# Fitting a minibinder to the helices and loops of a MarR regulator

How can a small helical protein grip a surface where charged side chains, exposed backbone and nonpolar patches lie side by side? Covering a nonpolar patch generally pays, but every polar group taken out of water needs a new partner. That was the problem posed by our target, a MarR-family DNA-binding transcriptional regulator from Rhodobacterales.

Here was the target sequence: MTSSSPTQTSASSETEARFELETFLPFLLNKAAEATSQAFQPAYREGYGLSRIQWRVLAITGRYGAITARDICAIAHEEKSKVSRAVSTLTEAGHLTKTLGETDKRTEVLALTENGTALFEALGQSALQFDRDLKAALTPEKEAQFRALLSDLEAALAARAGRQDS

And here was the starting binder, 87 residues long: SQEEENNRLFWAALEFNAAIKAKDDKAAKKAFKELMKQLKEASDPEYVLESLDILLEALKQQGDRYEKYAEALKEFRKEHKRRHFGQ

Computed backbone of the complex, before any changes:
């Protein structure tokens, strides 16, 4: 033991990095995603009685105009049973239609009804305001830097895996 | 592989649908070129039919604004069905 305590050796700290969950990037990203998700939740839950998956189904269908439940599962990274149940609920509430494909009548095409479109547009304005509030809270410069770093991270991981851009 | 082709077609179709939903004519034109390339390169004839259904439904929602794209996709559909399904 040198005269310095075991708390000081720089060689020890340089060669013995300890795993700390609180600094592990996937853990941090998960916490941030949960925090932002929970912060936005009142807009759809308290305002319209929608669950998170129902909001996501509505948003994805509204973004693309027409889609299948299989495609929603792929985009949202959700289980087929959860998506199917959300689609049924939104259809019964009058926000979605399911129609047979003109080209392949085995295909069920999802689209928003007029009422579903109005709901999607109202929630879209809430989502835009939420983004503005985050931008103000982080400052515009930091918010832009954060978005750029997220984009860079996704690109770096896609290059390692060799397959995520289509 | 067929799986990779289907994935490229999937994202090309979604990018086109998003562009016409946004009424972004320049993005729609660019996305349509890529979409037609992926439709012609795809080797899964049933997945192509599914893709055409979400494309044509999204175009129908836009009324006449993008009719030229709808007409091109309907012509592609006719030839695709004749070639792969005897219709």
């Amino acid at each position: 033991m040198t005269s310095s305590s075991p708390t000081q050796t720089s060689a020890s700290s340089e060669t013995e990095a300890r795993f700390e969950l609180e600094t592990f990037l996937p853990f941090l990203l998960n916490k941030a995603a949960e925090a932002t998700s929970q912060a936005f939740q009142p807009a759809y839950r308290e305002g319209y009685g929608l669950s998170r998956i129902q909001w996501r189904v509505l948003a994805i269908t509204g973004r693309y105009g027409a889609i299948t439940a299989r495609d929603i599962c792929a985009i949202a990274h959700e289980e087929k049973s959860k998506v199917s149940r959300a689609v049924s609920t939104l259809t019964e509430a009058g926000h979605l239609t399911k129609t047979l494909g003109e080209t392949d009548k085995r295909t069920e095409v999802l689209a928003l009804t007029e009422n579903g479109t109005a709901l999607f547009e109202a929630l879209g304005q809430s989502a835009l305001q939420f983004d503005r509030d985050l931008k103000a809270a982080l400052t515009p410069e930091k918010e832009a830097q954060f978005r750029a770093l997220l984009s860079d991270l996704e690109a770096a991981l896609a290059a390692r895996a060799g397959r995520q851009d289509s | 592989s067929q799986e990779e082709e289907n994935n490229r077609l999937f994202w090309a179709a979604l990018e086109f649908n998003a562009a016409i939903k946004a009424k972004d004519d320049k993005a729609a034109k660019k996305a349509f070129k890529e979409l037609m390339k992926q439709l012609k390169e795809a080797s899964d004839p049933e997945y192509v039919l599914e893709s055409l259904d979400i494309l044509l439904e999204a175009l129908k929602q836009q009324g006449d604004r993008y009719e030229k794209y709808a007409e091109a996709l309907k012509e592609f559909r006719k030839e695709h069905k004749r070639r792969h399904f005897g219709q």

Every structure here was computed, and every verdict on binding came from a prediction, not a measurement. A script made each candidate by changing the best design so far, which I will call the current lead.

## The central contacts of helices 1 and 3

We began with N17W+D53Y. Asn17, on the binder's helix 1, had rested against target Tyr64. Asp53, on helix 3, had hydrogen-bonded to the target's backbone at Glu102, Thr103 and Asp104, and to the Thr103 side chain. In the prediction, the pair seemed highly unfavorable to binding. No reliable bound arrangement emerged. Tyrosine probably could not reproduce the bonds of a compact carboxylate, although the tryptophan may also have contributed.

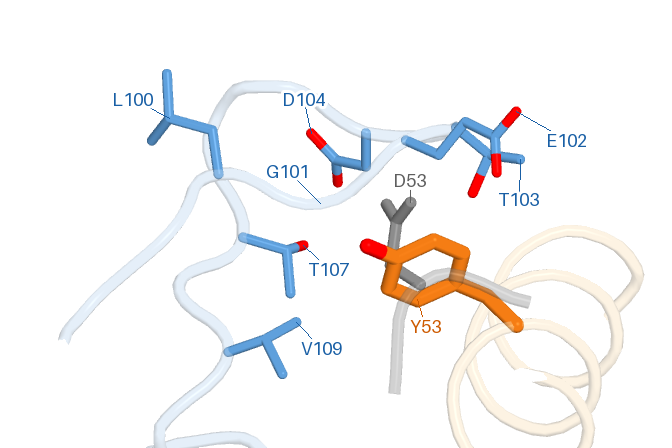
Binder change D53Y beside target Glu102, Thr103 and Asp104, with the old side chain gray, the new one orange and target residues blue. Only one of the repeated predictions is pictured each time, with dashes for its possible hydrogen bonds; the description keeps to bonds found in a majority of the models.

Next came W11N+I54Y. Binder Trp11, on helix 1, had only grazed target Ile75, while Ile54, on helix 3, lay against target Ile67. When these changes went in, what we saw was far looser predicted binding. The binder could not be placed with confidence, so there were no contacts to tell us which change mattered.

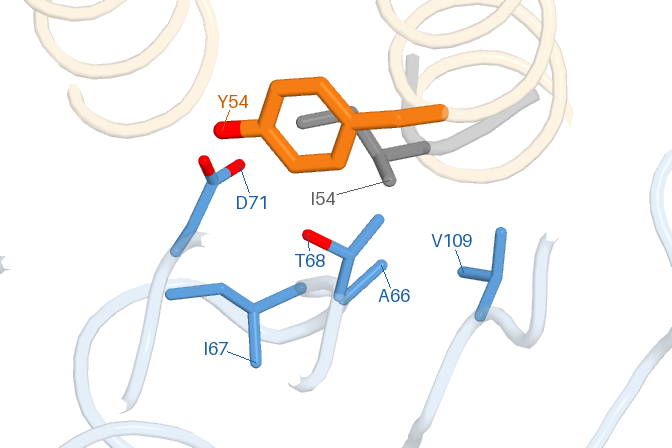
Binder change I54Y near target Ala66, Ile67 and Thr68.

N7L+D53A paired a change at binder Asn7, which had no lasting contact from helix 1, with another at the loop-binding Asp53. Together they shifted predicted binding very unfavorably, and no convincing complex formed. An alanine side chain cannot hydrogen-bond, so I suspected the loss of the aspartate, though this candidate did not isolate it.

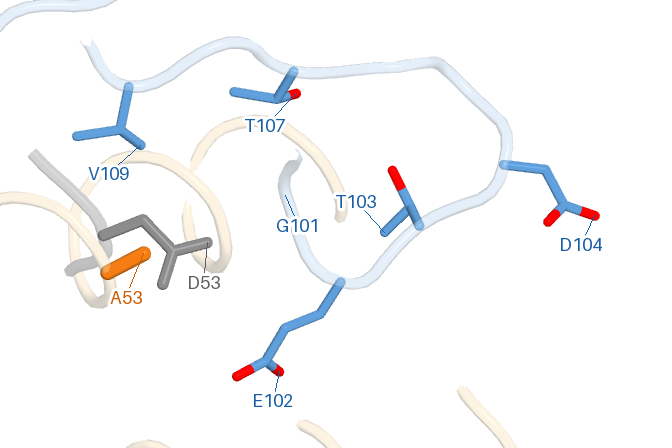
Binder change D53A beside the target loop from Gly101 to Asp104.

Q61R changed a helix 3 glutamine that had touched target Gly65 and hydrogen-bonded to its backbone. With the current lead as the baseline, it sharply lowered predicted affinity. The arginine reached elsewhere on the target, bonding to Thr97 and the Leu112 backbone and leaning on Ala111. Apparently these contacts did not make up for the glutamine's fit at Gly65.

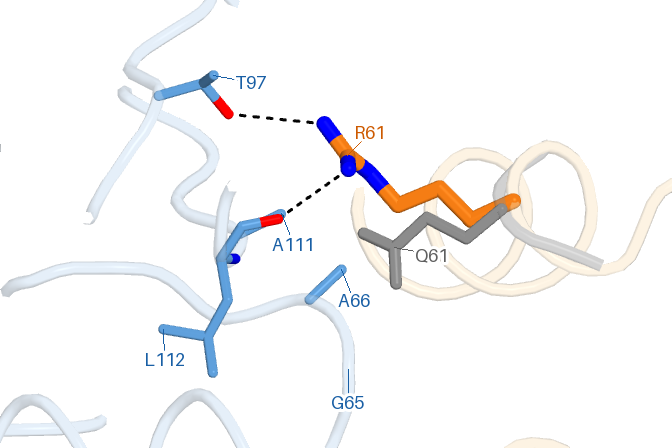
Binder change Q61R with target Gly65, Thr97, Ala111 and Leu112.

E50D shortened the binder's Glu50, on helix 3, which had lain against target Thr68 and formed a salt bridge with Arg70, close to the like-charged Asp71. Bearing this change, the binder was predicted to bind far less strongly, and its position became uncertain. Since the charge was unchanged, reach was the likely issue: aspartate may have met target Arg70 poorly while still being repelled by Asp71.

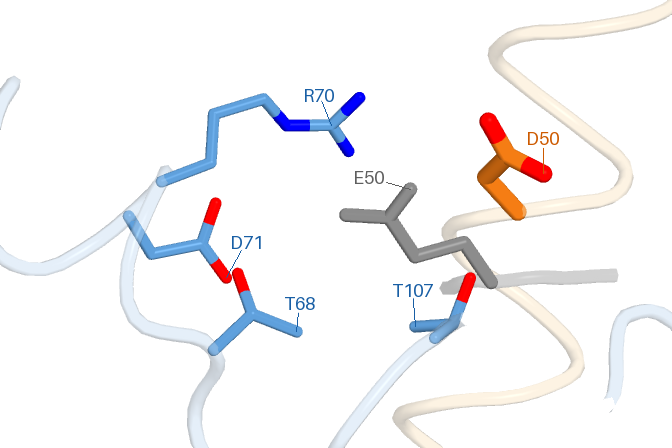
Binder change E50D with target Thr68, Arg70 and Asp71.

F10W+D53A enlarged binder Phe10, which had touched target Asp71 and Ile75 from helix 1, and removed the carboxylate that Asp53 offered to the target loop. The modelling suggested that this greatly loosened binding, and it gave no dependable structure. Three different pairs lacking Asp53 had now fared alike, which pointed to the aspartate without clearing the accompanying changes.

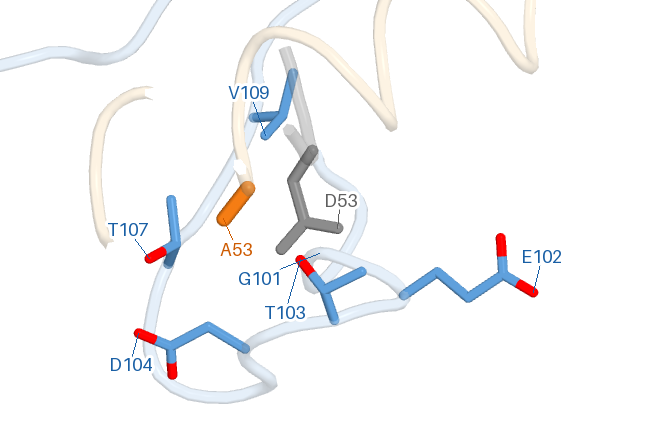
Binder change D53A with target Glu102, Thr103 and Asp104.

## Around target Tyr64 and Ile75

A58V added bulk to a helix 3 alanine that had just brushed target Tyr64 and Ala66. Placed in the current lead, still the starting design, it seemed strongly unfavorable to predicted binding. No trustworthy complex was available to explain why. Valine branches right next to the backbone, which may have suited this helical position poorly.

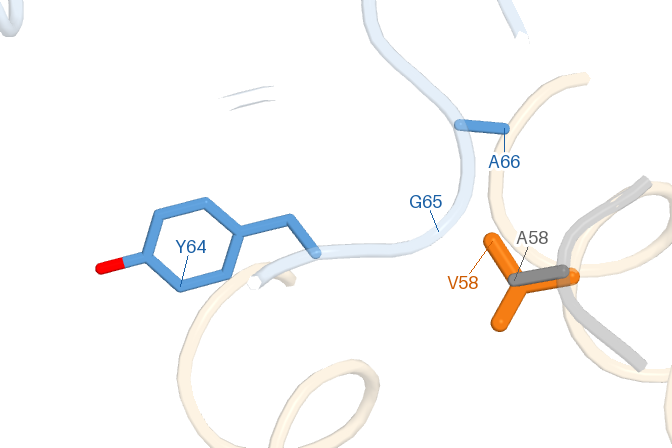
Binder change A58V facing target Tyr64, Gly65 and Ala66.

N17Q lengthened the binder amide that had rested on target Tyr64. With it in place, we saw tighter predicted binding, and this candidate became the current lead. Gln17 kept that contact and added hydrogen bonds to the target's backbone at Tyr64 and Ala66, probably because one extra methylene brought the amide within range. Elsewhere, binder Ile54 moved from target Ile67 to Thr68, and binder Arg77 lost a hydrogen bond to target Thr103.

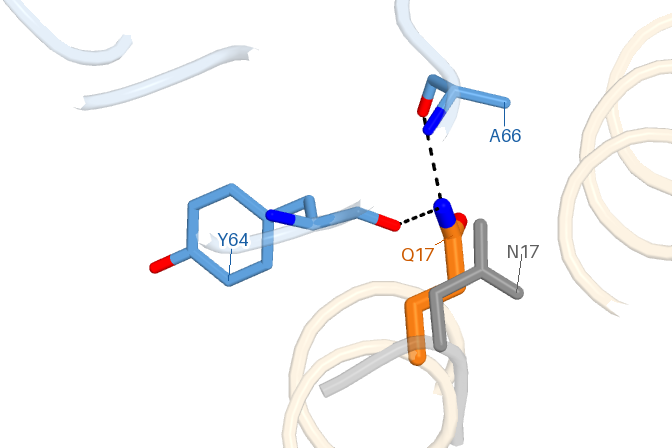
Binder change N17Q beside target Tyr64 and Ala66.

F10L+I54V trimmed two nonpolar binder residues: Phe10, against target Asp71 and Ile75, and Ile54, now against target Ala66 and Thr68. The pair shifted predicted binding favorably and was carried forward. Leu10 retained target Asp71, and Val54 met target Ala66 and Val109. Binder Trp11 settled onto target Ile75, while binder Tyr47 lay against target Arg70 and hydrogen-bonded to Asp71. Smaller side chains may have let their neighbors approach, but neither change could be credited alone.

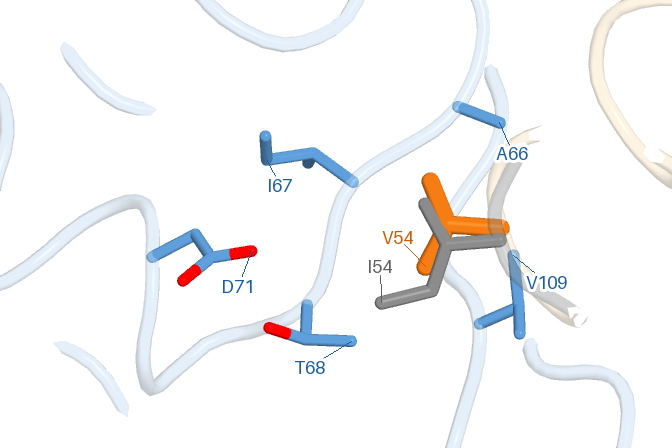
Binder change I54V among target Ala66, Thr68 and Val109.

W11M+K81R altered binder Trp11, on target Ile75, and Lys81, which touched target Thr103 from helix 4. With the current lead as the baseline, predicted affinity stayed about level, and neither change was kept. Met11 made no persistent contact, while Arg81 remained on target Thr103, which gained binder Arg77 as a neighbor and lost binder Leu49. The tryptophan's contact thus looked dispensable, at least in this pairing.

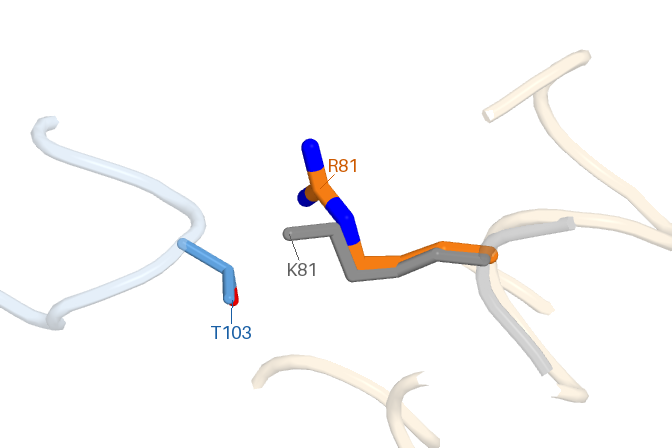
Binder change K81R beside target Thr103.

L14V shortened a helix 1 leucine that had spanned target Tyr64 and Ile75. Bearing it, the binder was expected to bind with much the same strength, so the current lead stood. Val14 reached only Tyr64, but binder Leu10 picked up Ile75, perhaps compensating for the loss.

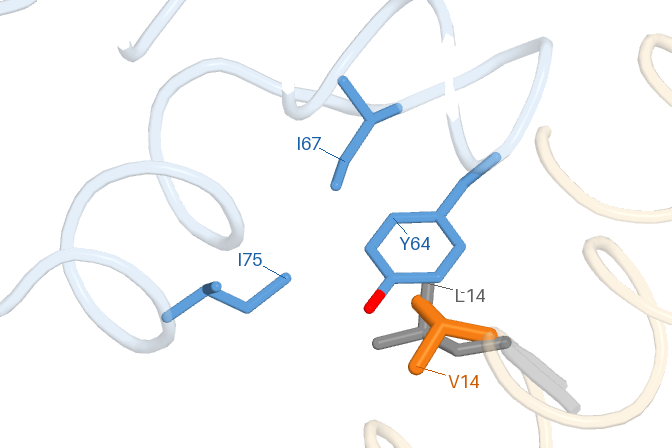
Binder change L14V with target Tyr64, Ile67 and Ile75.

## The polar rim

E57Q+K78R neutralized binder Glu57, which had lain across target Ala66 and Val109 from helix 3, and replaced Lys78, a helix 4 residue without a regular target partner. The modelled complex suggested essentially unchanged binding, and the pair was set aside. Gln57 touched target Thr99 and Val109, and Arg78 stayed unengaged. Position 57 apparently did not depend on its charge.

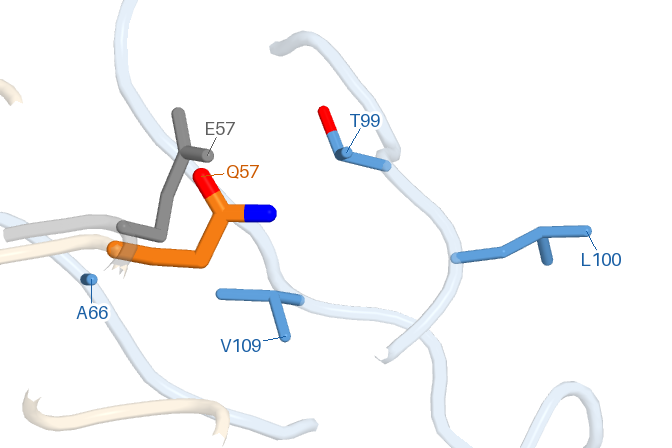
Binder change E57Q with target Ala66, Thr99 and Val109.

A22D+R77N put an acid at binder Ala22, on helix 1, which had made no stable target contact, and removed Arg77, on helix 4, which had formed a salt bridge with target Glu102. The pair seemed favorable to predicted binding and gave us a new current lead. Asp22 formed a salt bridge with target Arg63, and Asn77 rested on target Thr103. Binder Lys21 also bonded to the backbone of target Gly62, while binder Leu49 and Asp53 gained packing on target Asp104 and Glu102, respectively. The new charge pair plausibly secured helix 1, though a closer fit at the loop could also have helped.

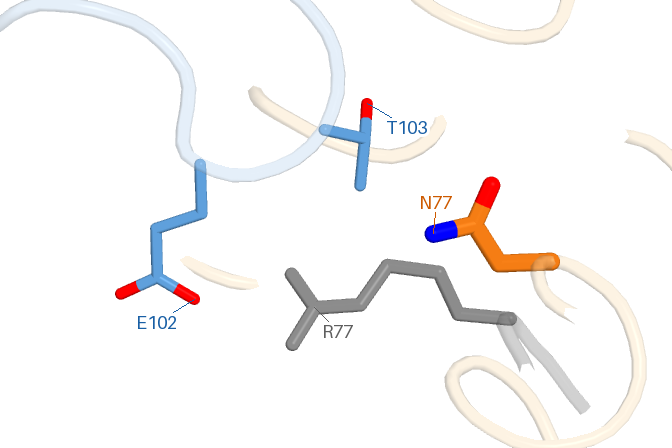
Binder change R77N beside target Glu102 and Thr103.

K60Y+N77Q changed binder Lys60, on helix 3 and without a consistent target contact, along with Asn77, on target Thr103. What we saw was steady predicted binding, so the current lead remained. Tyr60 skimmed target Glu102, and Gln77 stayed on Thr103. Binder Asp53 lost its contacts with target Glu102, and binder Leu49 left target Asp104, suggesting that the grip on this loop had some slack.

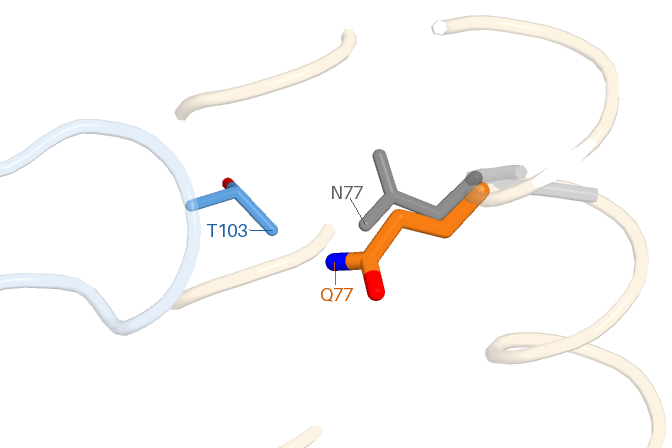
Binder change N77Q beside target Thr103.

## Along the target from Tyr64 to Asp71

E50Q+A58M returned to helix 3. Binder Glu50 had held target Thr68 by a hydrogen bond and Arg70 by a salt bridge, while Ala58 lightly touched target Tyr64 and Ala66. The pair left predicted binding about where it was and was not adopted. Gln50 hydrogen-bonded to target Thr68 and Asp71, Met58 covered target Gly65 and Ala66, and binder Lys21 lost its backbone bond. Relief from repulsion by Asp71 may have offset the missing salt bridge. The methionine also argued against size alone as the earlier problem with valine.

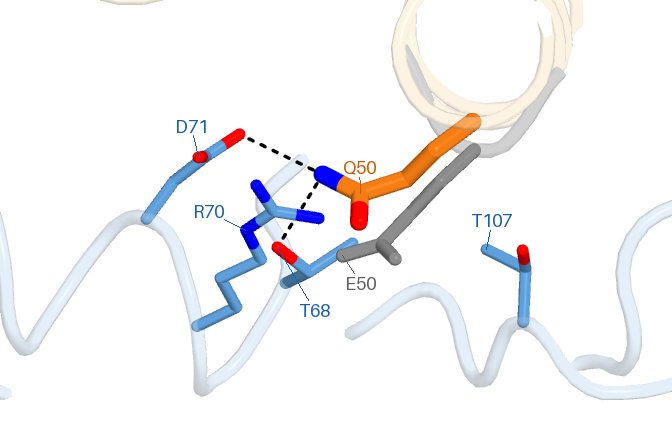
Binder change E50Q with target Thr68, Arg70 and Asp71.

V54Y placed an aromatic ring where binder Val54 had touched target Ala66, Ile67 and Val109. It kept predicted affinity near the baseline of the current lead, which stayed in place. Tyr54 lay along target Ala66, Ile67 and Thr68 and hydrogen-bonded to Asp71, while binder Glu50 lost its hold on Thr68. Gains and losses probably cancelled. Tyrosine could therefore fit, at least in this background, so it could not simply be blamed for the W11N+I54Y result.

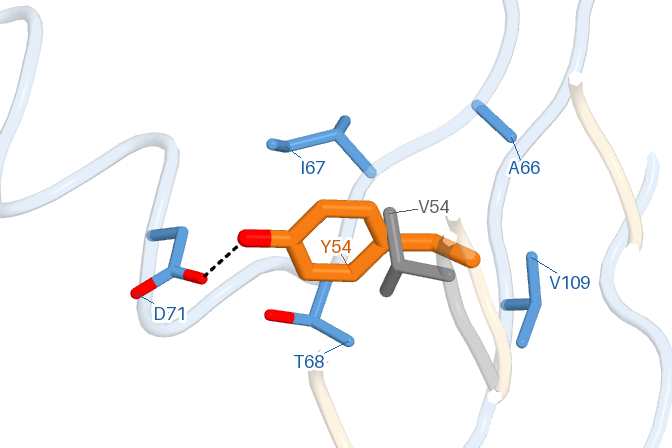
Binder change V54Y among target Ala66, Ile67, Thr68 and Asp71.

L10Q+Q17W replaced binder Leu10, against target Asp71, and Gln17, bonded to the target's backbone at Tyr64 and Ala66. Bearing both changes, the binder was predicted to bind far less strongly. Gln10 gained a hydrogen bond to target Asp71, and Trp17 kept the Tyr64 bond but lost the one to Ala66. Binder Trp11, Ala18 and Leu49 all lost packing contacts. The bulky ring may have disturbed the wider fit, although tryptophan was never tested here alone.

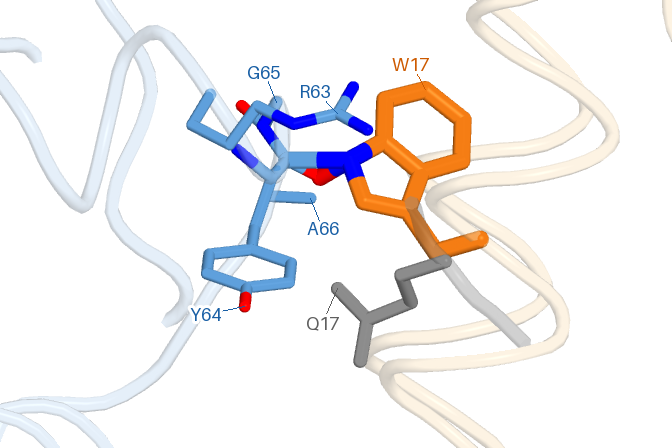
Binder change Q17W beside target Tyr64, Gly65 and Ala66.

## The whole interface

The best design overall was the one reached with A22D+R77N. It carried F10L+N17Q+A22D+I54V+R77N, had a confidently modelled interface and ranked far above the start in predicted binding.

Its sequence was: SQEEENNRLLWAALEFQAAIKDKDDKAAKKAFKELMKQLKEASDPEYVLESLDVLLEALKQQGDRYEKYAEALKEFNKEHKRRHFGQ

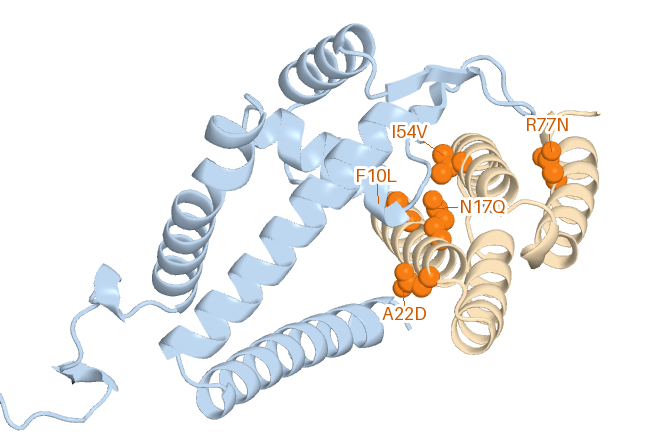
The final complex, with the target pale blue, the binder pale orange and side chains that differ from the start as orange spheres.

So what did this target want? The predictions favored polar binder side chains that reached its exposed backbone: glutamine at 17 for target Tyr64 and Ala66, glutamine at 61 for target Gly65, and, on the evidence of paired changes, aspartate at 53 for the loop around target Thr103. Binder position 50 appeared to need the length of glutamate or glutamine more than a charge.

Around those anchors, the predictions favored modest nonpolar residues, with the binder's Leu10 and Val54 arriving together, and an acid at 22 facing target Arg63, which arrived with Asn77. Binder positions 14, 54 and 57 allowed some variety. The changes to avoid were aspartate at 50, valine at 58 and arginine at 61, each heavily disfavored on its own, and, less certainly, tryptophan at 17 or the loss of Asp53.